Q: What is the target?

A: It is a polymerase nucleotidyl transferase domain-containing protein from Rhizobiaceae.

Q: The target sequence is MNRERIIAELKEHRSELEAAGAQHLSVFGSVARRENGPDSDLDILVTLAPPVLASGFGYYSALEILTEKIAHITGAKKVDVVAEPLRKAHVRANIEKDRIVAF

The starting 85-residue minibinder is MSDEETKEELIEIFKKFIEIMKDDPEIVEFLLGLKRAVRELPPKEFREFLKNLNEKGRKNLKKVLEKMKEEDPEAYELMMKVVYN

Co-folded model of the target and the binder:
Amino acid sequence: MNRERIIAELKEHRSELEAAGAQHLSVFGSVARRENGPDSDLDILVTLAPPVLASGFGYYSALEILTEKIAHITGAKKVDVVAEPLRKAHVRANIEKDRIVAF
Amino acid sequence: MSDEETKEELIEIFKKFIEIMKDDPEIVEFLLGLKRAVRELPPKEFREFLKNLNEKGRKNLKKVLEKMKEEDPEAYELMMKVVYN
């Protein structure tokens, strides 16, 4: 996976991802650090639009739909999508250190 | 069967029924939500999540359970244990 290609593809499909509930979207983890190997996940941090975040069950559906759309858009074999707000402070701090904003 | 094995079996069942019921987009979205929720929630919390579905979610769950009973009685029995046990 190439970081610059991934970011460009996510930006290109912004409207589709926004329609699925992604208000903001960033790459983090090994792909963002350019340390990814063959078995690395594509790690995505999303800010969900407020109605989706508050919807209870709709939250889980939106995350899974976004996961599948991002995998299709990027060709990544395994995508891991997590939503803000992140509950664990150390997780949040680690992601902020290396995240690359797509939109 | 361990909690982890049950989660994996339920995930595979939900994937199967996404294909079986693919002509109903609302049910497909519901099943995608179940697949994600069962992976992320402990078994007890997943059961509570199912018990607290709104009216639309309960109707969708009923449709899924009826289809499971029809197409895969073993999947139906597992879901009934999870939902009502």

Where do they meet?

A: The site is a mostly helical stretch of the target from Ser55 to Glu68, plus Val81 on a strand. It offers aromatic rings at Phe57 and Tyr60 and acidic groups at Glu64 and Glu68. None of these binders has been made or assayed, so all structures and outcomes are predictions.

Q: What does K35L/R36Y do to the binder?

A: Predicted affinity decreases sharply. Binder Lys35 and Arg36 both form salt bridges with target Glu64, and the arginine also lies against target Tyr60 and Leu63 and hydrogen-bonds to the Val81 backbone. The candidate has no reliable pose, plausibly because both positive charges are gone.

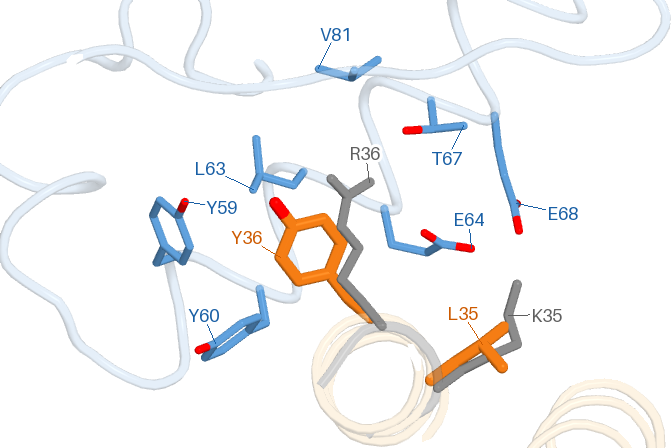
K35L/R36Y is overlaid on the parent pose near target Tyr60, Glu64 and Val81, with old side chains gray, new ones orange and target residues blue. In every panel, a dashed line is a polar contact in that particular model; only those that persist from model to model count as bonds in the text.

Q: What about F49M/G57D?

A: Predicted binding is much stronger, and this becomes the parent sequence. Met49, in binder helix 3, meets target Phe57 and Tyr60 as the phenylalanine does. In helix 4, binder Asp57 grazes target Phe57, where glycine has no lasting contact. Flexible methionine may fit the rings better, but neither change is tried alone.

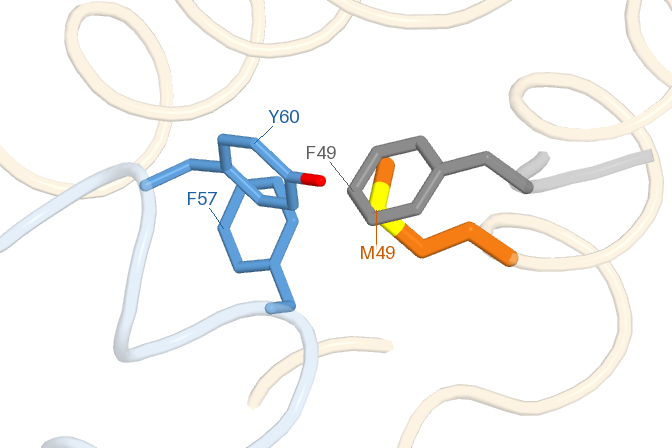
F49M is shown with target Phe57 and Tyr60.

Q: How does F30L/L32N fare?

A: The modelled interaction gets much weaker. Binder position 30 still touches target Phe57, and binder Asp57 settles against that ring. However, the parent's Leu32 spans target Glu64 and Glu68, while asparagine reaches only Glu64. Reduced nonpolar surface on helix 2 may be the cost.

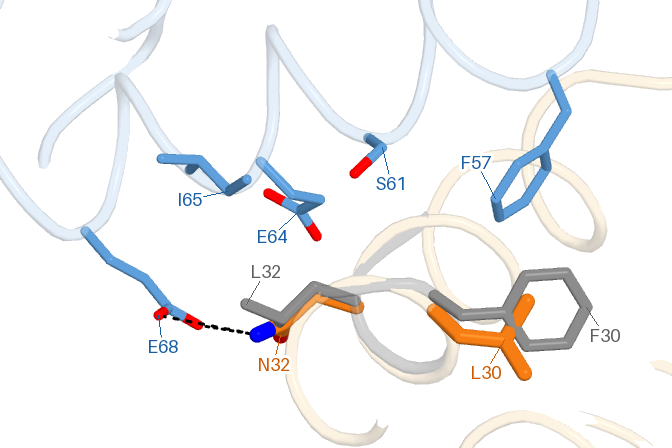
F30L/L32N is shown with target Phe57, Glu64 and Glu68.

Q: And L32K/K35A?

A: Predicted binding is weaker. Binder Lys32 gains a salt bridge to target Glu68 but leaves Glu64, and Ala35 gives up the Glu64 bridge. The backbone hydrogen bond from binder Glu29 to target Ser61 also disappears. The new charge pair apparently cannot offset these losses.

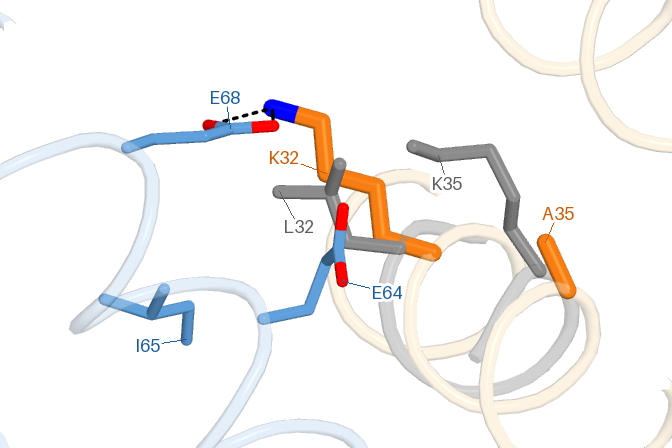
L32K/K35A appears beside target Glu64, Ile65 and Glu68.

Q: What happens with L32H/L53V?

A: This candidate is less likely to bind, by the model. Binder His32 keeps target Glu64 but loses Glu68. Val53, in a binder loop, still meets target Phe57, and binder Leu50 joins it. Both replacements are less hydrophobic than leucine, which may matter.

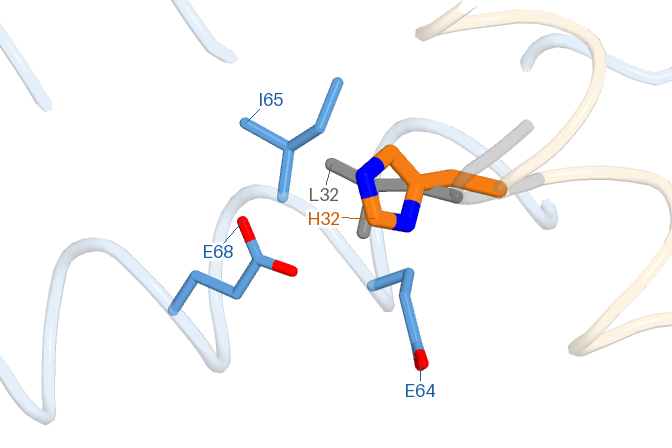
L32H appears beside target Glu64, Ile65 and Glu68.

Q: What is the effect of L32V/R39M?

A: Predicted affinity decreases greatly. The shorter binder Val32 misses target Glu68, and Met39 loses the salt bridge that the parent's Arg39 makes with target Glu64. Both reach and charge may count here.

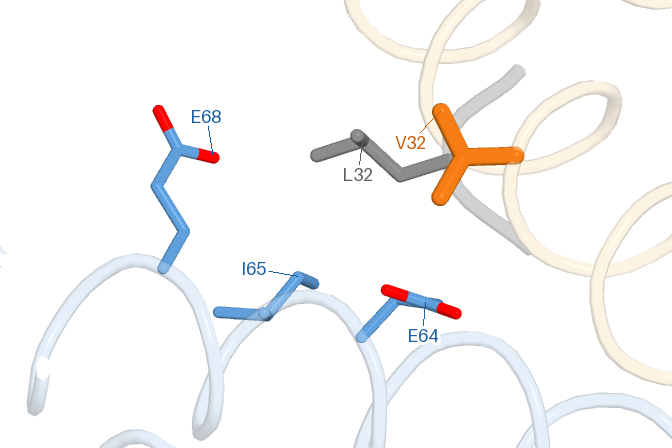
L32V is drawn with target Glu64, Ile65 and Glu68.

Q: And L32Y/R39N?

A: The modelled interaction gets weaker. Binder Tyr32 preserves contact with target Glu64 and Glu68, whereas Asn39 loses the Glu64 bridge. That points toward the missing charge, though the tyrosine could also contribute.

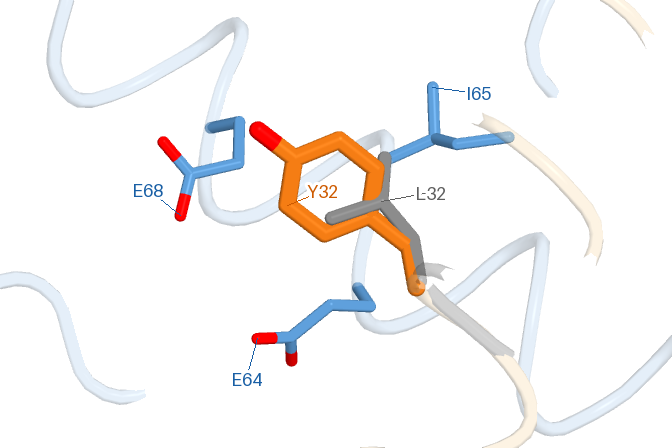
L32Y is drawn with target Glu64, Ile65 and Glu68.

Q: How about F30I/L53W?

A: Predicted affinity decreases. Both binder positions rest against target Phe57 before and after, so the contacts do not explain the decline.

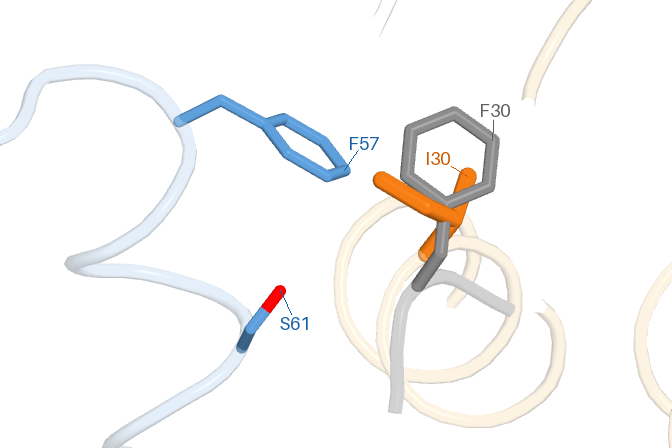
F30I is shown with target Phe57 and Ser61.

Q: What does G33I/A37Y do?

A: By the model, it is far less likely to bind, and no dependable pose emerges. In helix 2, binder Gly33 skims target Phe57, Tyr60 and Ser61, while binder Ala37 sits against that tyrosine. These small residues probably let the helix approach closely, leaving little room for bulk.

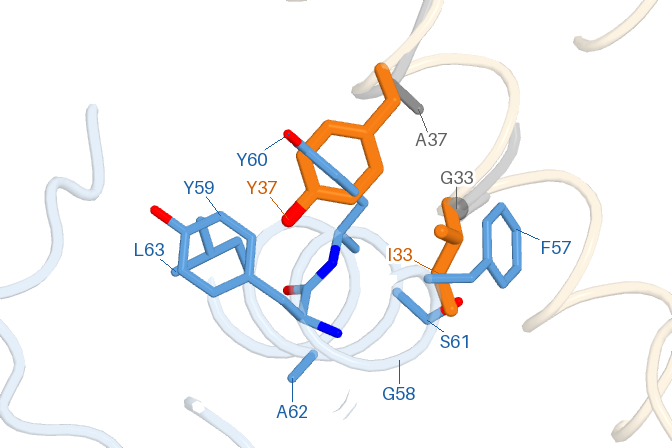
G33I/A37Y is overlaid on the parent pose near target Phe57, Tyr60 and Ser61.

Q: What about K35H/R39L?

A: Predicted binding is much weaker, and the binder cannot be placed with confidence. Its Lys35 and Arg39 both pair with target Glu64 in the parent sequence. Histidine is mostly uncharged at neutral pH and leucine is nonpolar, so neither is likely to replace those salt bridges.

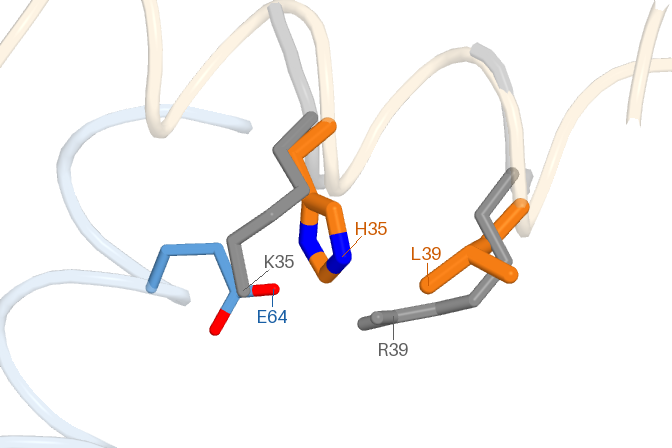
K35H/R39L appears with target Glu64.

Q: How does L34I/R36M compare?

A: Predicted affinity decreases. Binder Ile34 retains target Phe57. Met36 still lies along target Tyr60, Leu63 and Glu64, but lacks arginine's salt bridge and its hydrogen bonds to target Thr67 and the Val81 backbone. Elsewhere, contacts are gained around target Gly56 and Phe57 and lost at Ser61 and Glu68. Arginine's charged tip seems to supply something that packing alone cannot.

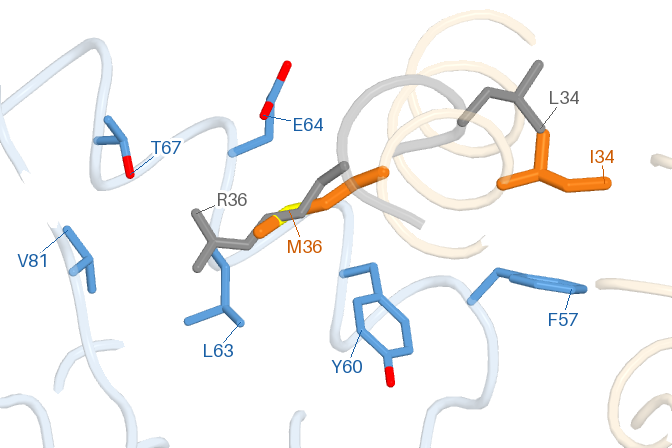
L34I/R36M is shown with target Phe57, Tyr60, Glu64, Thr67 and Val81.

Q: And E29N/L50F?

A: The modelled interaction gets much stronger, making this the new parent sequence. Binder Asn29 keeps the backbone hydrogen bond to target Ser61 and the contact with Ile65. In helix 3, Phe50 reaches target Phe57, whereas Leu50 has no stable contact. Binder Ala37 and Phe46 also close around that ring, and Met49 reaches target Gly56, although binder Leu32 loses target Glu68. A fuller pocket is a plausible cause, but removing a negative charge near an acidic surface may help too.

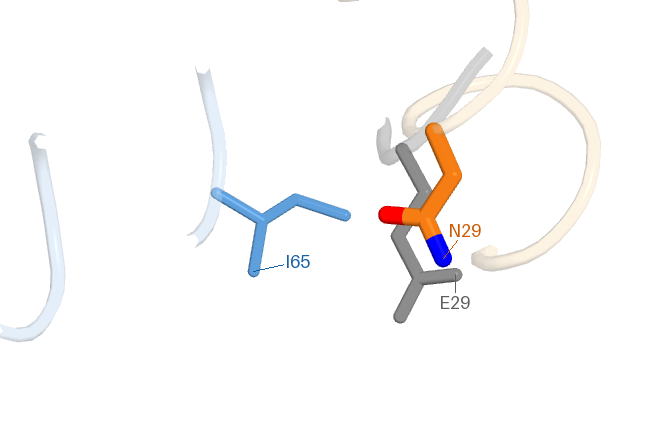
E29N is shown with target Ile65.

Q: What happens with L34F/L53I?

A: Predicted affinity decreases steeply. Binder Phe34 still touches target Phe57, but Ile53 loses hold of it. Binder Arg36 also loses its hydrogen bond to target Thr67, while binder Glu40 gains contact with target Tyr60. The altered shapes may distort the pocket.

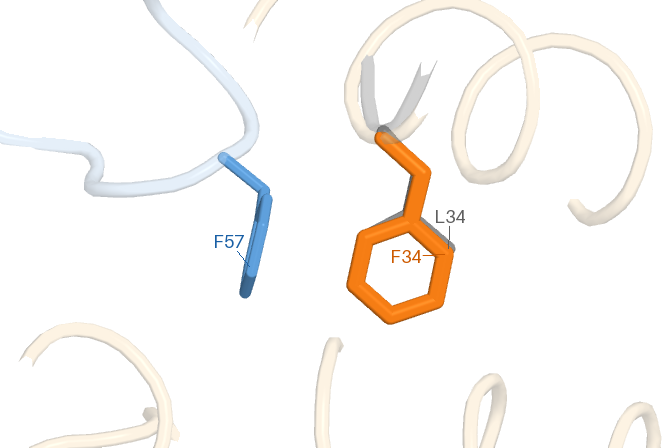
L34F appears beside target Phe57.

Q: How about N29W/N54Y?

A: Predicted binding is far weaker. Binder Trp29 retains the contacts with target Ser61 and Ile65. The binder's loop residue Asn54 hydrogen-bonds to the backbone of target Ser55; tyrosine bonds to that of target Ala54 instead and lies along Ala54 to Gly56. These contacts offer no clear reason for so large a drop.

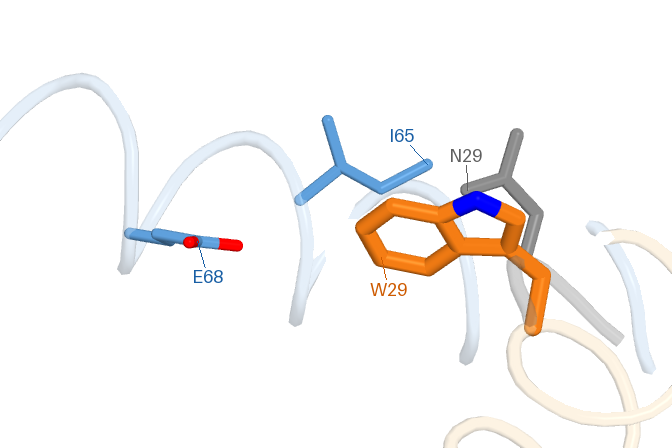
N29W is drawn with target Ile65 and Glu68.

Q: What does L34N/A37M do?

A: The model finds it much less likely to bind and gives no trustworthy pose. Binder Leu34 and Ala37 both touch target Phe57 in the parent sequence, and the alanine also meets target Tyr60. Asparagine probably makes this patch too polar, and methionine may crowd it.

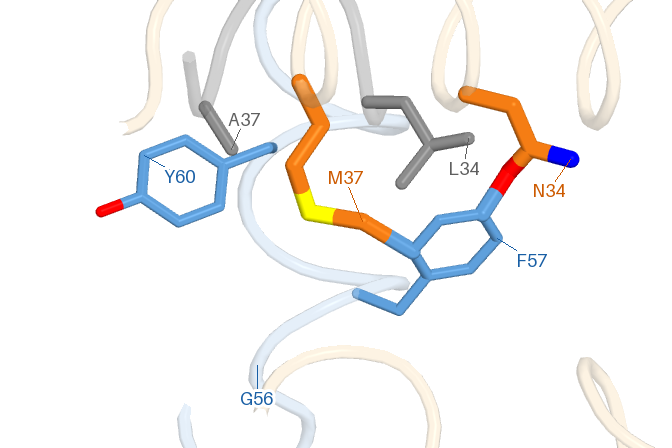
L34N/A37M is shown with target Gly56, Phe57 and Tyr60.

Q: And N29Y/D57S?

A: The modelled interaction gets weaker. Binder Tyr29 adds packing against target Gly58 and Ser61 and a hydrogen bond to the Gly58 backbone. But the parent's Asp57 rests against target Phe57 and bonds to its backbone, whereas serine only brushes target Ser55. Binder Asn54 also loses its hydrogen bond. These losses may outweigh the gains.

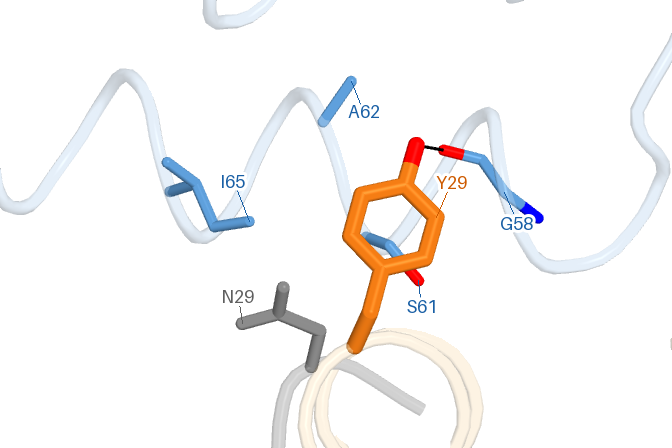
N29Y appears with target Gly58, Ser61 and Ile65.

Q: Which candidate is best overall?

A: It is the one carrying E29N/F49M/L50F/G57D, with a confidently modelled interface and much stronger predicted binding than the start. Its sequence is MSDEETKEELIEIFKKFIEIMKDDPEIVNFLLGLKRAVRELPPKEFREMFKNLNEKDRKNLKKVLEKMKEEDPEAYELMMKVVYN

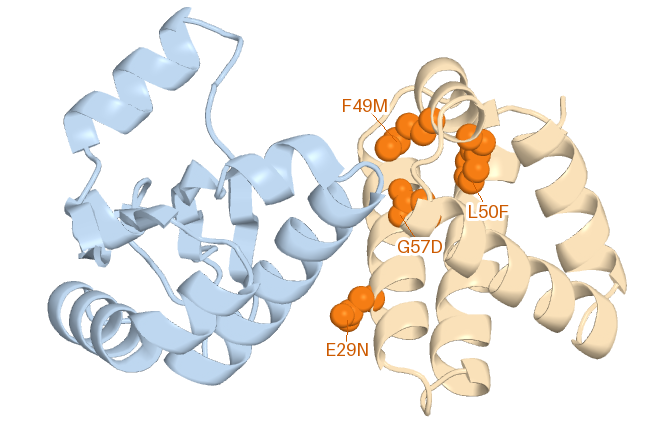
The final complex shows the target in pale blue and the binder in pale orange, with side chains that differ from the start as orange spheres.

Q: What does this target want from a binder?

A: The predictions favor a hydrophobic pocket around target Phe57, built from binder Phe30, Leu34, Ala37, Phe46, Met49, Phe50 and Leu53, with Leu41 helping to cover target Tyr60. They favor positive side chains at binder positions 35, 36 and 39 around target Glu64, with Leu32 alongside and arginine at 36 for its hydrogen bonds. Binder Asn29, Asn54 and Asp57 supply further hydrogen bonds.

Because the changes come in pairs, preferences at single positions are inferences. Still, the predictions favor keeping binder positions 33 and 37 small, and they disfavor removing the positive charges, reshaping positions 30, 34 and 53, or placing large aromatics at 29 and 54.